Designing a minibinder for a bacterial anti-sigma factor antagonist

How does a small helical protein hold on to a surface where oily side chains sit among charged ones? Covering nonpolar groups is favorable, but any polar group buried with them loses its water and needs another partner. That is the problem posed by this site on a bacterial anti-sigma factor antagonist.

Target sequence: MQQITTGDFQVIDNCLMIRLPEEIDHHGAGIICENADKYLLREDVGNVVFDFENTRFMDSSGIGLIMGRYRKISCFGGRVYAIHVDRQIQKIFRLSGLNKIVEVLES

Starting binder, 90 residues: PNEEERTEEENEEFADFLRNRGPQVVESRIRKSGHDYSPEEQEELFELRKNDVEEAVEMLYAGASFEEIREFMKRGSREFRRLMERLERR

Predicted starting complex, target first:
């Protein structure tokens, strides 16, 4: 049985797609960061898309995960996107300031 | 997010990312441009980006905020694009 605590990664059209877990804790955030950074270093990947389809809660560890990837790729003109963002995640974005750096994509 | 305190290890990790990513971005931009830059022109593009990356790393170790570093890199990216345009007209 596979647990989705470490994220799921796929590269599509120069975007690193990261499917986030239901809850992001300190341990899981660290693993996601490490894996994401491998893709950012090994491939011609310019952008990151965070997929919140399965995510119900995100604390400071999750905020740091997103902010850290933004800080790295934005130095080279990359952008951070989010999809499947519900009202609760949008509120977290506004309170944390992530709404200023993450571009939310709608259907 | 709080960016007030970062360790030497965090600085080294970020610097390593910039140094590894910089050349990759130049290579990608050259490939995607479709223009046949001479070896000398390619070296000019790599050197410009390398100089920007090393200055950004100096800013990082001097304690500059990530926003300051990002803004510096954005200015460098605009100059990089202008250089590409100038070389394409040669």
């Amino acid at each position: 049985m596979q647990q989705i605590t470490t994220g799921d990664f796929q590269v599509i059209d120069n975007c690193l797609m990261i499917r986030l877990p239901e809850e992001i804790d300190h341990h899981g955030a660290g693993i996601i960061c490490e894996n994401a950074d491998k893709y950012l270093l090994r491939e011609d990947v310019g952008n990151v898309v965070f997929d919140f389809e399965n995510t119900r809660f995100m604390d400071s560890s999750g905020i740091g995960l997103i902010m850290g990837r933004y800080r790295k790729i934005s130095c080279f003109g990359g952008r951070v996107y989010a999809i499947h963002v519900d009202r609760q995640i949008q509120k977290i974005f506004r309170l944390s300031g992530l709404n200023k750096i993450v571009e939310v994509l709608e259907s | 997010p709080n960016e007030e305190e970062r360790t030497e290890e965090e600085n080294e990790e970020f610097a390593d990312f910039l140094r590894n990513r910089g050349p990759q971005v130049v290579e990608s931009r050259i490939r995607k441009s479709g223009h046949d830059y001479s070896p000398e022109e390619q070296e000019e593009l790599f050197e410009l980006r390398k100089n920007d990356v090393e200055e950004a790393v100096e800013m990082l170790y001097a304690g500059a905020s990530f926003e300051e570093i990002r803004e510096f890199m954005k200015r460098g990216s605009r100059e990089f694009r202008r250089l590409m345009e100038r070389l394409e007209r040669r």

The target presents two helical stretches, one bearing D37, L40 and L41 and the other running from Y70 to F76, along with loop residues R42 to V45 and G77. The binder faces them mainly with its first and third helices. Each step makes one or two swaps in the parent, the best design so far. All structures and outcomes here are computed predictions, not measurements.

Step 1. Q: Relative to the parent, is S77R, in helix 3, predicted to bind more tightly or more loosely? A: More tightly. The binder's S77 has no steady contact with the target. Arginine reaches across, hydrogen-bonds to the backbone of the target's S74 and C75, and lies against F76 and G77. The target's helix ends here, and such ends expose carbonyl oxygens, so a long, positive hydrogen-bond donor probably suits the spot. The S77R variant becomes the parent.

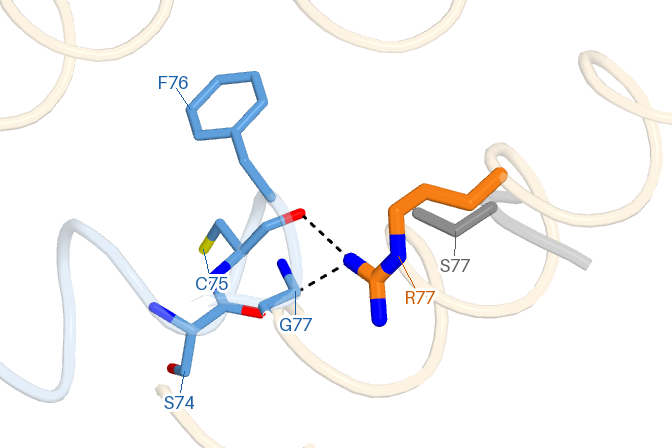
S77R beside the target's S74, C75, F76 and G77, with the old side chain in gray, the new one in orange and target residues in blue. Each close-up shows one of several predicted models, with close polar atoms joined by dashes; the text goes by what most predictions agree on, which may be fewer bonds.

Step 2. Q: Gain, loss or no change from L18Y in helix 1 together with F66N in helix 3? A: A large predicted loss. In the parent, L18 rests on the target's C75 and F76, and F66 on its R71. The variant cannot be placed reliably on the target. Tyrosine may crowd the first spot, or asparagine may offer too little nonpolar surface at the second; the pair does not tell us which.

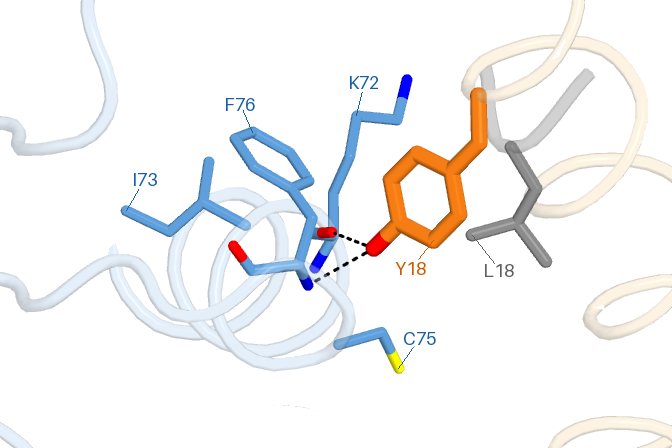
L18Y near the target's K72, I73, C75 and F76.

Step 3. Q: Consider R70L in helix 3. Does it raise, lower or preserve predicted binding? A: It roughly preserves it. The binder's R70 hydrogen-bonds to the target's Y70 and touches S74. Leucine gives up the bond and lies against Y70, S74 and C75, so that bond appears dispensable. With no gain, the parent keeps R70.

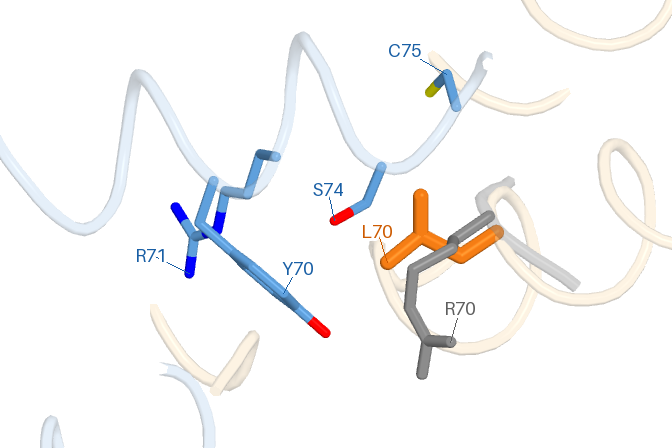
R70L with the target's Y70, R71, S74 and C75.

Step 4. Q: Is a variant with F17L in helix 1 and M73I in helix 3 expected to bind worse? A: Yes, much worse. The binder's F17 spans the target's L40, L41, K72 and F76, while leucine reaches only the last two. Replacing the binder's M73 with branched isoleucine trades the target's C75 for G77 and retains F76. The binder shifts, picking up contacts with the target's Y70, S74 and I101, but its L18 and V25 leave F76 and its R77 loses the bond to C75. The nonpolar center seems to fit less well, though neither swap can be blamed alone.

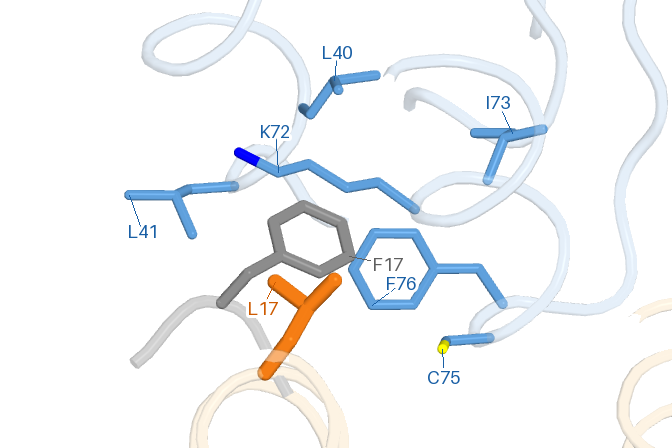
F17L with the target's L40, L41, K72, I73, C75 and F76.

Step 5. Q: Should F66L, in helix 3, be carried forward? A: No; it greatly undermines predicted binding. Leucine still touches the target's R71, as phenylalanine does, so the contacts do not explain the drop. Perhaps a flat ring covers arginine better, or supports the binder's own fold.

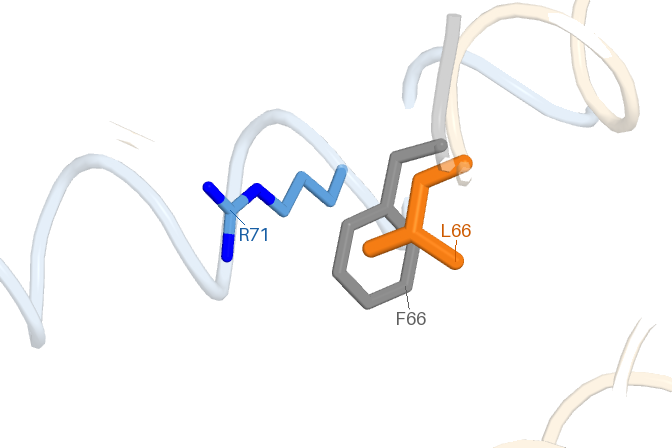
F66L beside the target's R71.

Step 6. Q: Would a variant with E4D in the opening loop and I69W in helix 3 be predicted to bind better or worse than the parent? A: Far worse. The binder's E4 has no lasting target contact and its I69 only grazes the target's C75, yet the variant has no dependable placement. Tryptophan may be too bulky here, although E4D is not cleared by a joint test.

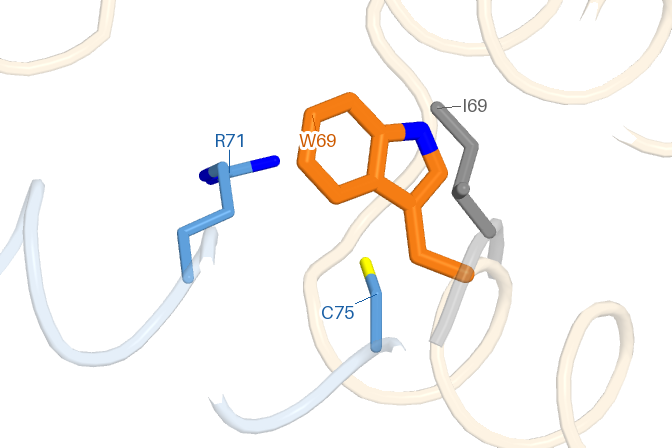
I69W near the target's R71 and C75.

Step 7. Q: Is R21E, in helix 1, a tighter or a looser binder in the prediction? A: Much looser. The binder's R21 hydrogen-bonds to the backbone of the target's E43 and V45 and leans on F76. With glutamate, no convincing complex forms. A carboxylate cannot donate to backbone carbonyls, and the target's nearby E43 and D44 would probably repel it.

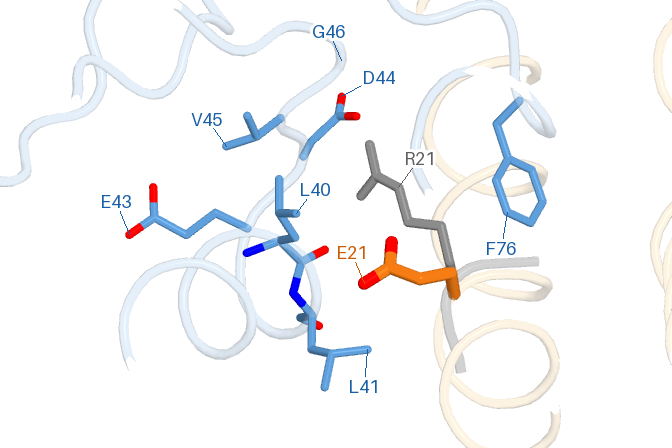
R21E, laid onto the earlier design's pose, with the target's L40, L41, E43, D44, V45 and F76.

Step 8. Q: Gain, loss or no change from N20D in helix 1? A: Essentially no change in predicted binding. Asparagine and aspartate both just brush the target's L41. The added charge probably stays in water at the rim of the interface. The parent keeps N20.

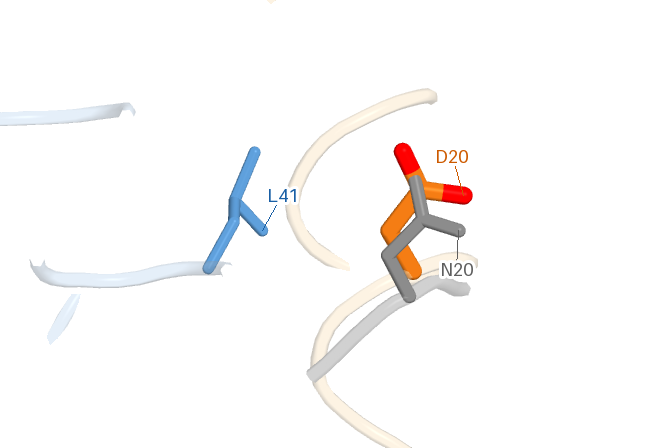
N20D beside the target's L41.

Step 9. Q: Consider R70N in helix 3. Does it raise, lower or preserve the computed affinity? A: It leaves it about the same. Asparagine loses the hydrogen bond to the target's Y70 and scarcely reaches S74 and C75. Since arginine, leucine and asparagine fare alike, this binder position seems to contribute little. R70 stays.

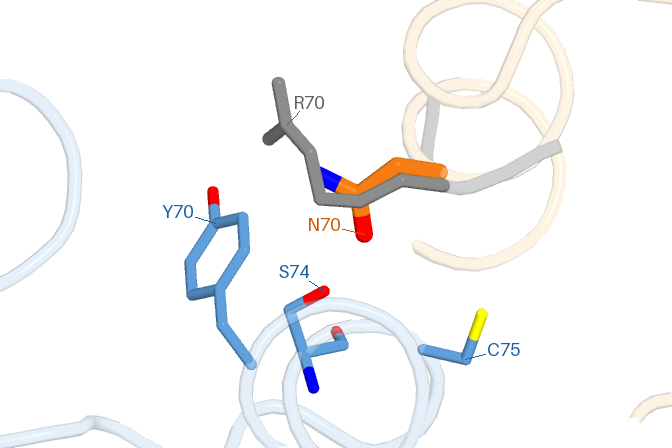
R70N with the target's Y70, S74 and C75.

Step 10. Q: Is R21Y, in helix 1, expected to bind worse? A: No, better. Tyrosine gives up arginine's bond to the target's E43 backbone, keeps the V45 bond and the F76 contact, and adds packing against L40, L41 and I73. Nearby, the binder's Q24 gains backbone bonds to L40 and E43, its F17 moves from F76 toward D37, and its F14 leaves C75. The likely benefit is more nonpolar cover from a side chain that can still donate a hydrogen bond. This variant is the new parent.

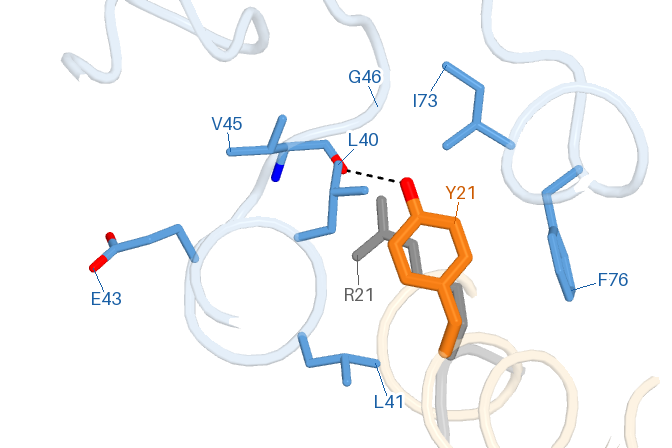
R21Y with the target's L40, L41, E43, V45, I73 and F76.

Step 11. Q: Should F17W, in helix 1, be carried forward? A: No; it weakens predicted binding. Tryptophan keeps phenylalanine's contacts with the target's D37, L40, L41 and K72 and adds a bond to the K72 backbone. The binder's F14 also regains C75. However, its Y21 loses the target's I73, and its Q24 loses the bonds to L40 and E43. The larger ring seems to cost its neighbors more than it earns.

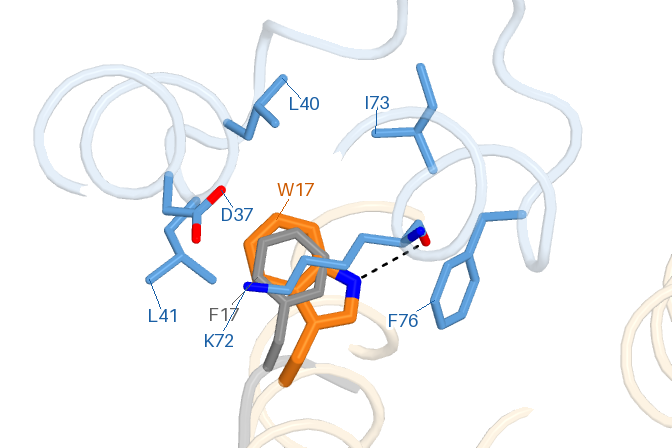
F17W with the target's D37, L40, L41, K72, I73 and F76.

Step 12. Q: Would F66A, in helix 3, be predicted to bind better or worse than the parent? A: Far worse. Alanine removes the ring that lies on the target's R71, and the binder finds no reliable position. Since leucine also fares badly, the need seems to be for phenylalanine's size or shape, beyond simply being nonpolar.

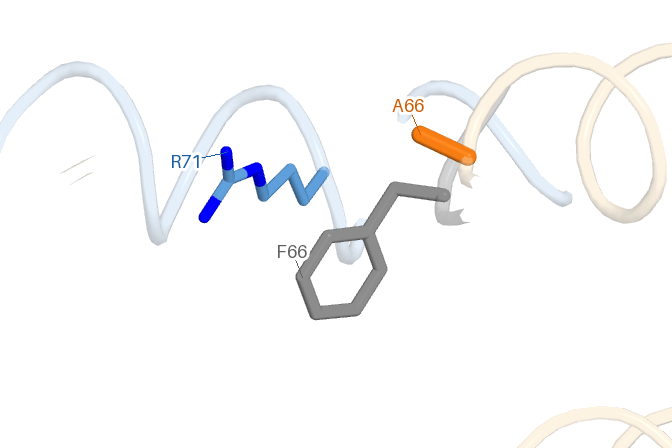
F66A, laid onto the earlier design's pose, beside the target's R71.

Step 13. Q: Is R77Y, in helix 3, expected to be tighter or looser? A: Much looser. Arginine's bonds to the target's S74 and C75 backbone and its packing on F76 and G77 disappear, and tyrosine makes no stable contact in return. The binder's R49 also loses touch with F76. A stiff, neutral ring apparently cannot serve this helix end as arginine does.

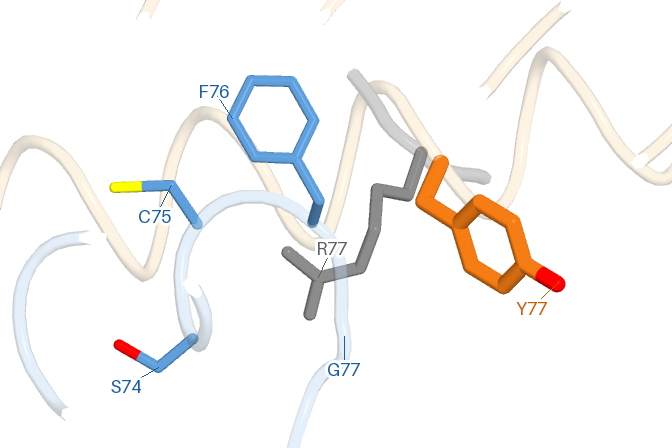
R77Y with the target's S74, C75, F76 and G77.

Step 14. Q: Gain, loss or no change from N20K in helix 1 with V53F in helix 2? A: A large predicted loss. In the parent, N20 skims the target's L41 and V53 sits against its F76; the variant has no trustworthy pose. Crowding around F76 is a plausible cause, given that position 20 tolerates aspartate, but the swaps are not tested separately.

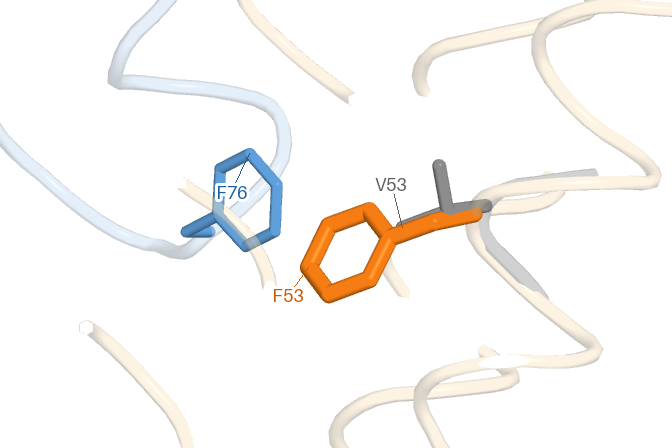
V53F, laid onto the earlier design's pose, beside the target's F76.

Step 15. Q: Consider R77S, which restores the original residue in helix 3. Does it raise, lower or preserve predicted binding? A: It lowers it sharply. The bound arrangement becomes uncertain even with the binder's Y21 present. Serine is presumably too short to reach the target's S74 and C75 backbone, in agreement with step 1.

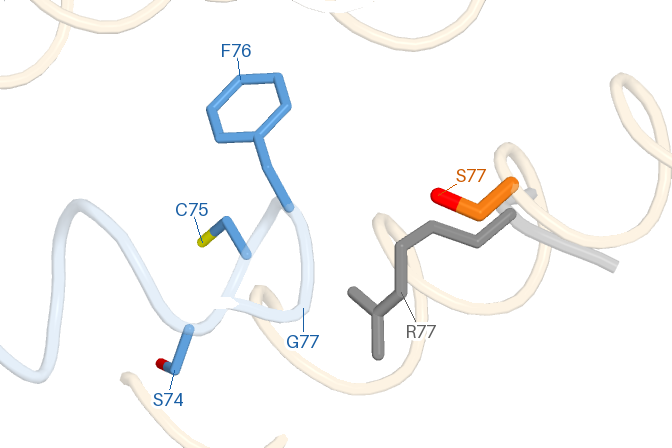
R77S, laid onto the earlier design's pose, with the target's S74, C75, F76 and G77.

Step 16. Q: Is a variant with E13D and Y21K, both in helix 1, expected to bind worse? A: No, better. D13, like E13, forms a salt bridge with the target's K72 while sitting near the like-charged D37. K21 loses tyrosine's contact with I73 but still packs on L40, L41 and F76, and it bonds to the backbone of L40 and R42 as well as V45. The binder's F17 returns from D37 to F76, Q24 loses its backbone bonds, and Q24 and S28 settle against the target's E43. Lysine's nonpolar stem and donor tip could explain the gain, though E13D may share the credit. Both swaps enter the parent.

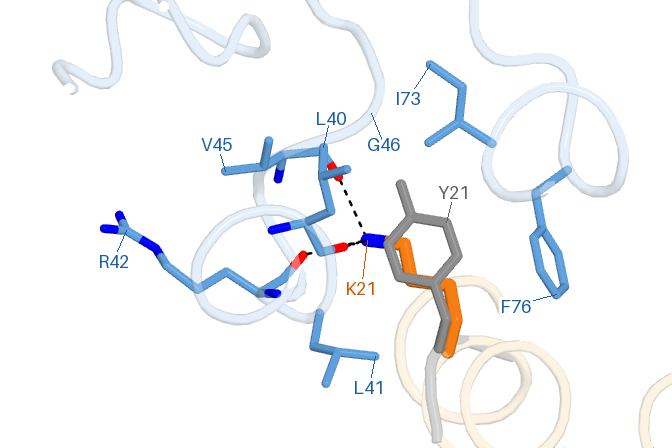
Y21K with the target's L40, L41, R42, V45, I73 and F76.

Step 17. Q: Should N20Q, in helix 1, be carried forward? A: It is optional; predicted binding is about the same. Glutamine packs on the target's L41, which asparagine only grazes, and the binder's S28, R31 and K32 gain polar contacts with the target's D44. Meanwhile K21 loses its bond to R42, and Q24 and S28 stop packing on E43. These changes may cancel, and the parent keeps N20.

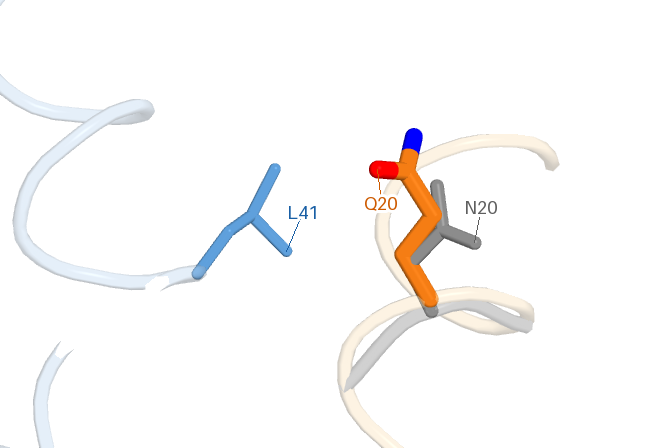
N20Q beside the target's L41.

The best design is the one from step 16, which differs from the start by E13D, R21K and S77R. It is predicted to bind far better than the starting design, and its interface is modelled with confidence.

Final binder: PNEEERTEEENEDFADFLRNKGPQVVESRIRKSGHDYSPEEQEELFELRKNDVEEAVEMLYAGASFEEIREFMKRGRREFRRLMERLERR

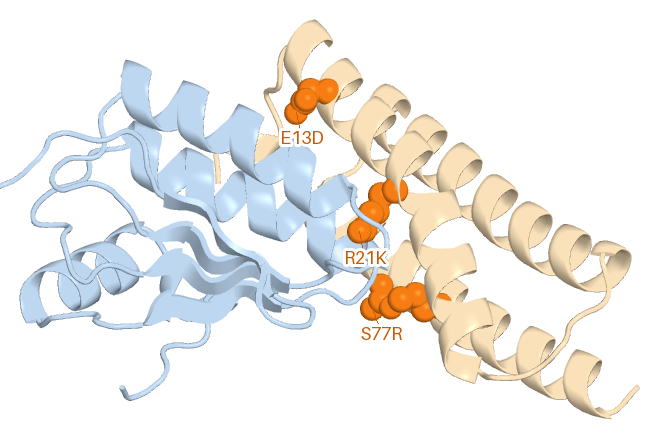
The final complex, with the target in pale blue, the binder in pale orange and the side chains that differ from the start as orange spheres.

What does this target want from a binder? The predictions favor a close nonpolar fit around the target's F76, supplied by the binder's F17, L18, V25, V53 and M73, with long hydrogen-bond donors on either side. Arginine at binder position 77 meets the backbone at the target's helix end, where serine and tyrosine fall short. Position 21 favors a side chain that both packs and donates to the backbone around the target's V45: tyrosine improves on arginine, and lysine, tested alongside E13D, does best.

Phenylalanine is preferred at binder position 66, against the target's R71, and at 17, over its L40, L41 and K72. Around the edge, the binder's E3, D13 and R31 form salt bridges with the target's R71, K72 and E43, respectively, though their worth is not isolated. Binder positions 20 and 70 tolerate the single swaps tried.

The predictions argue against glutamate at binder position 21, tryptophan at 17 and smaller side chains at 66. Added bulk at 18, 53 or 69 is also suspect, although that evidence comes only from paired swaps.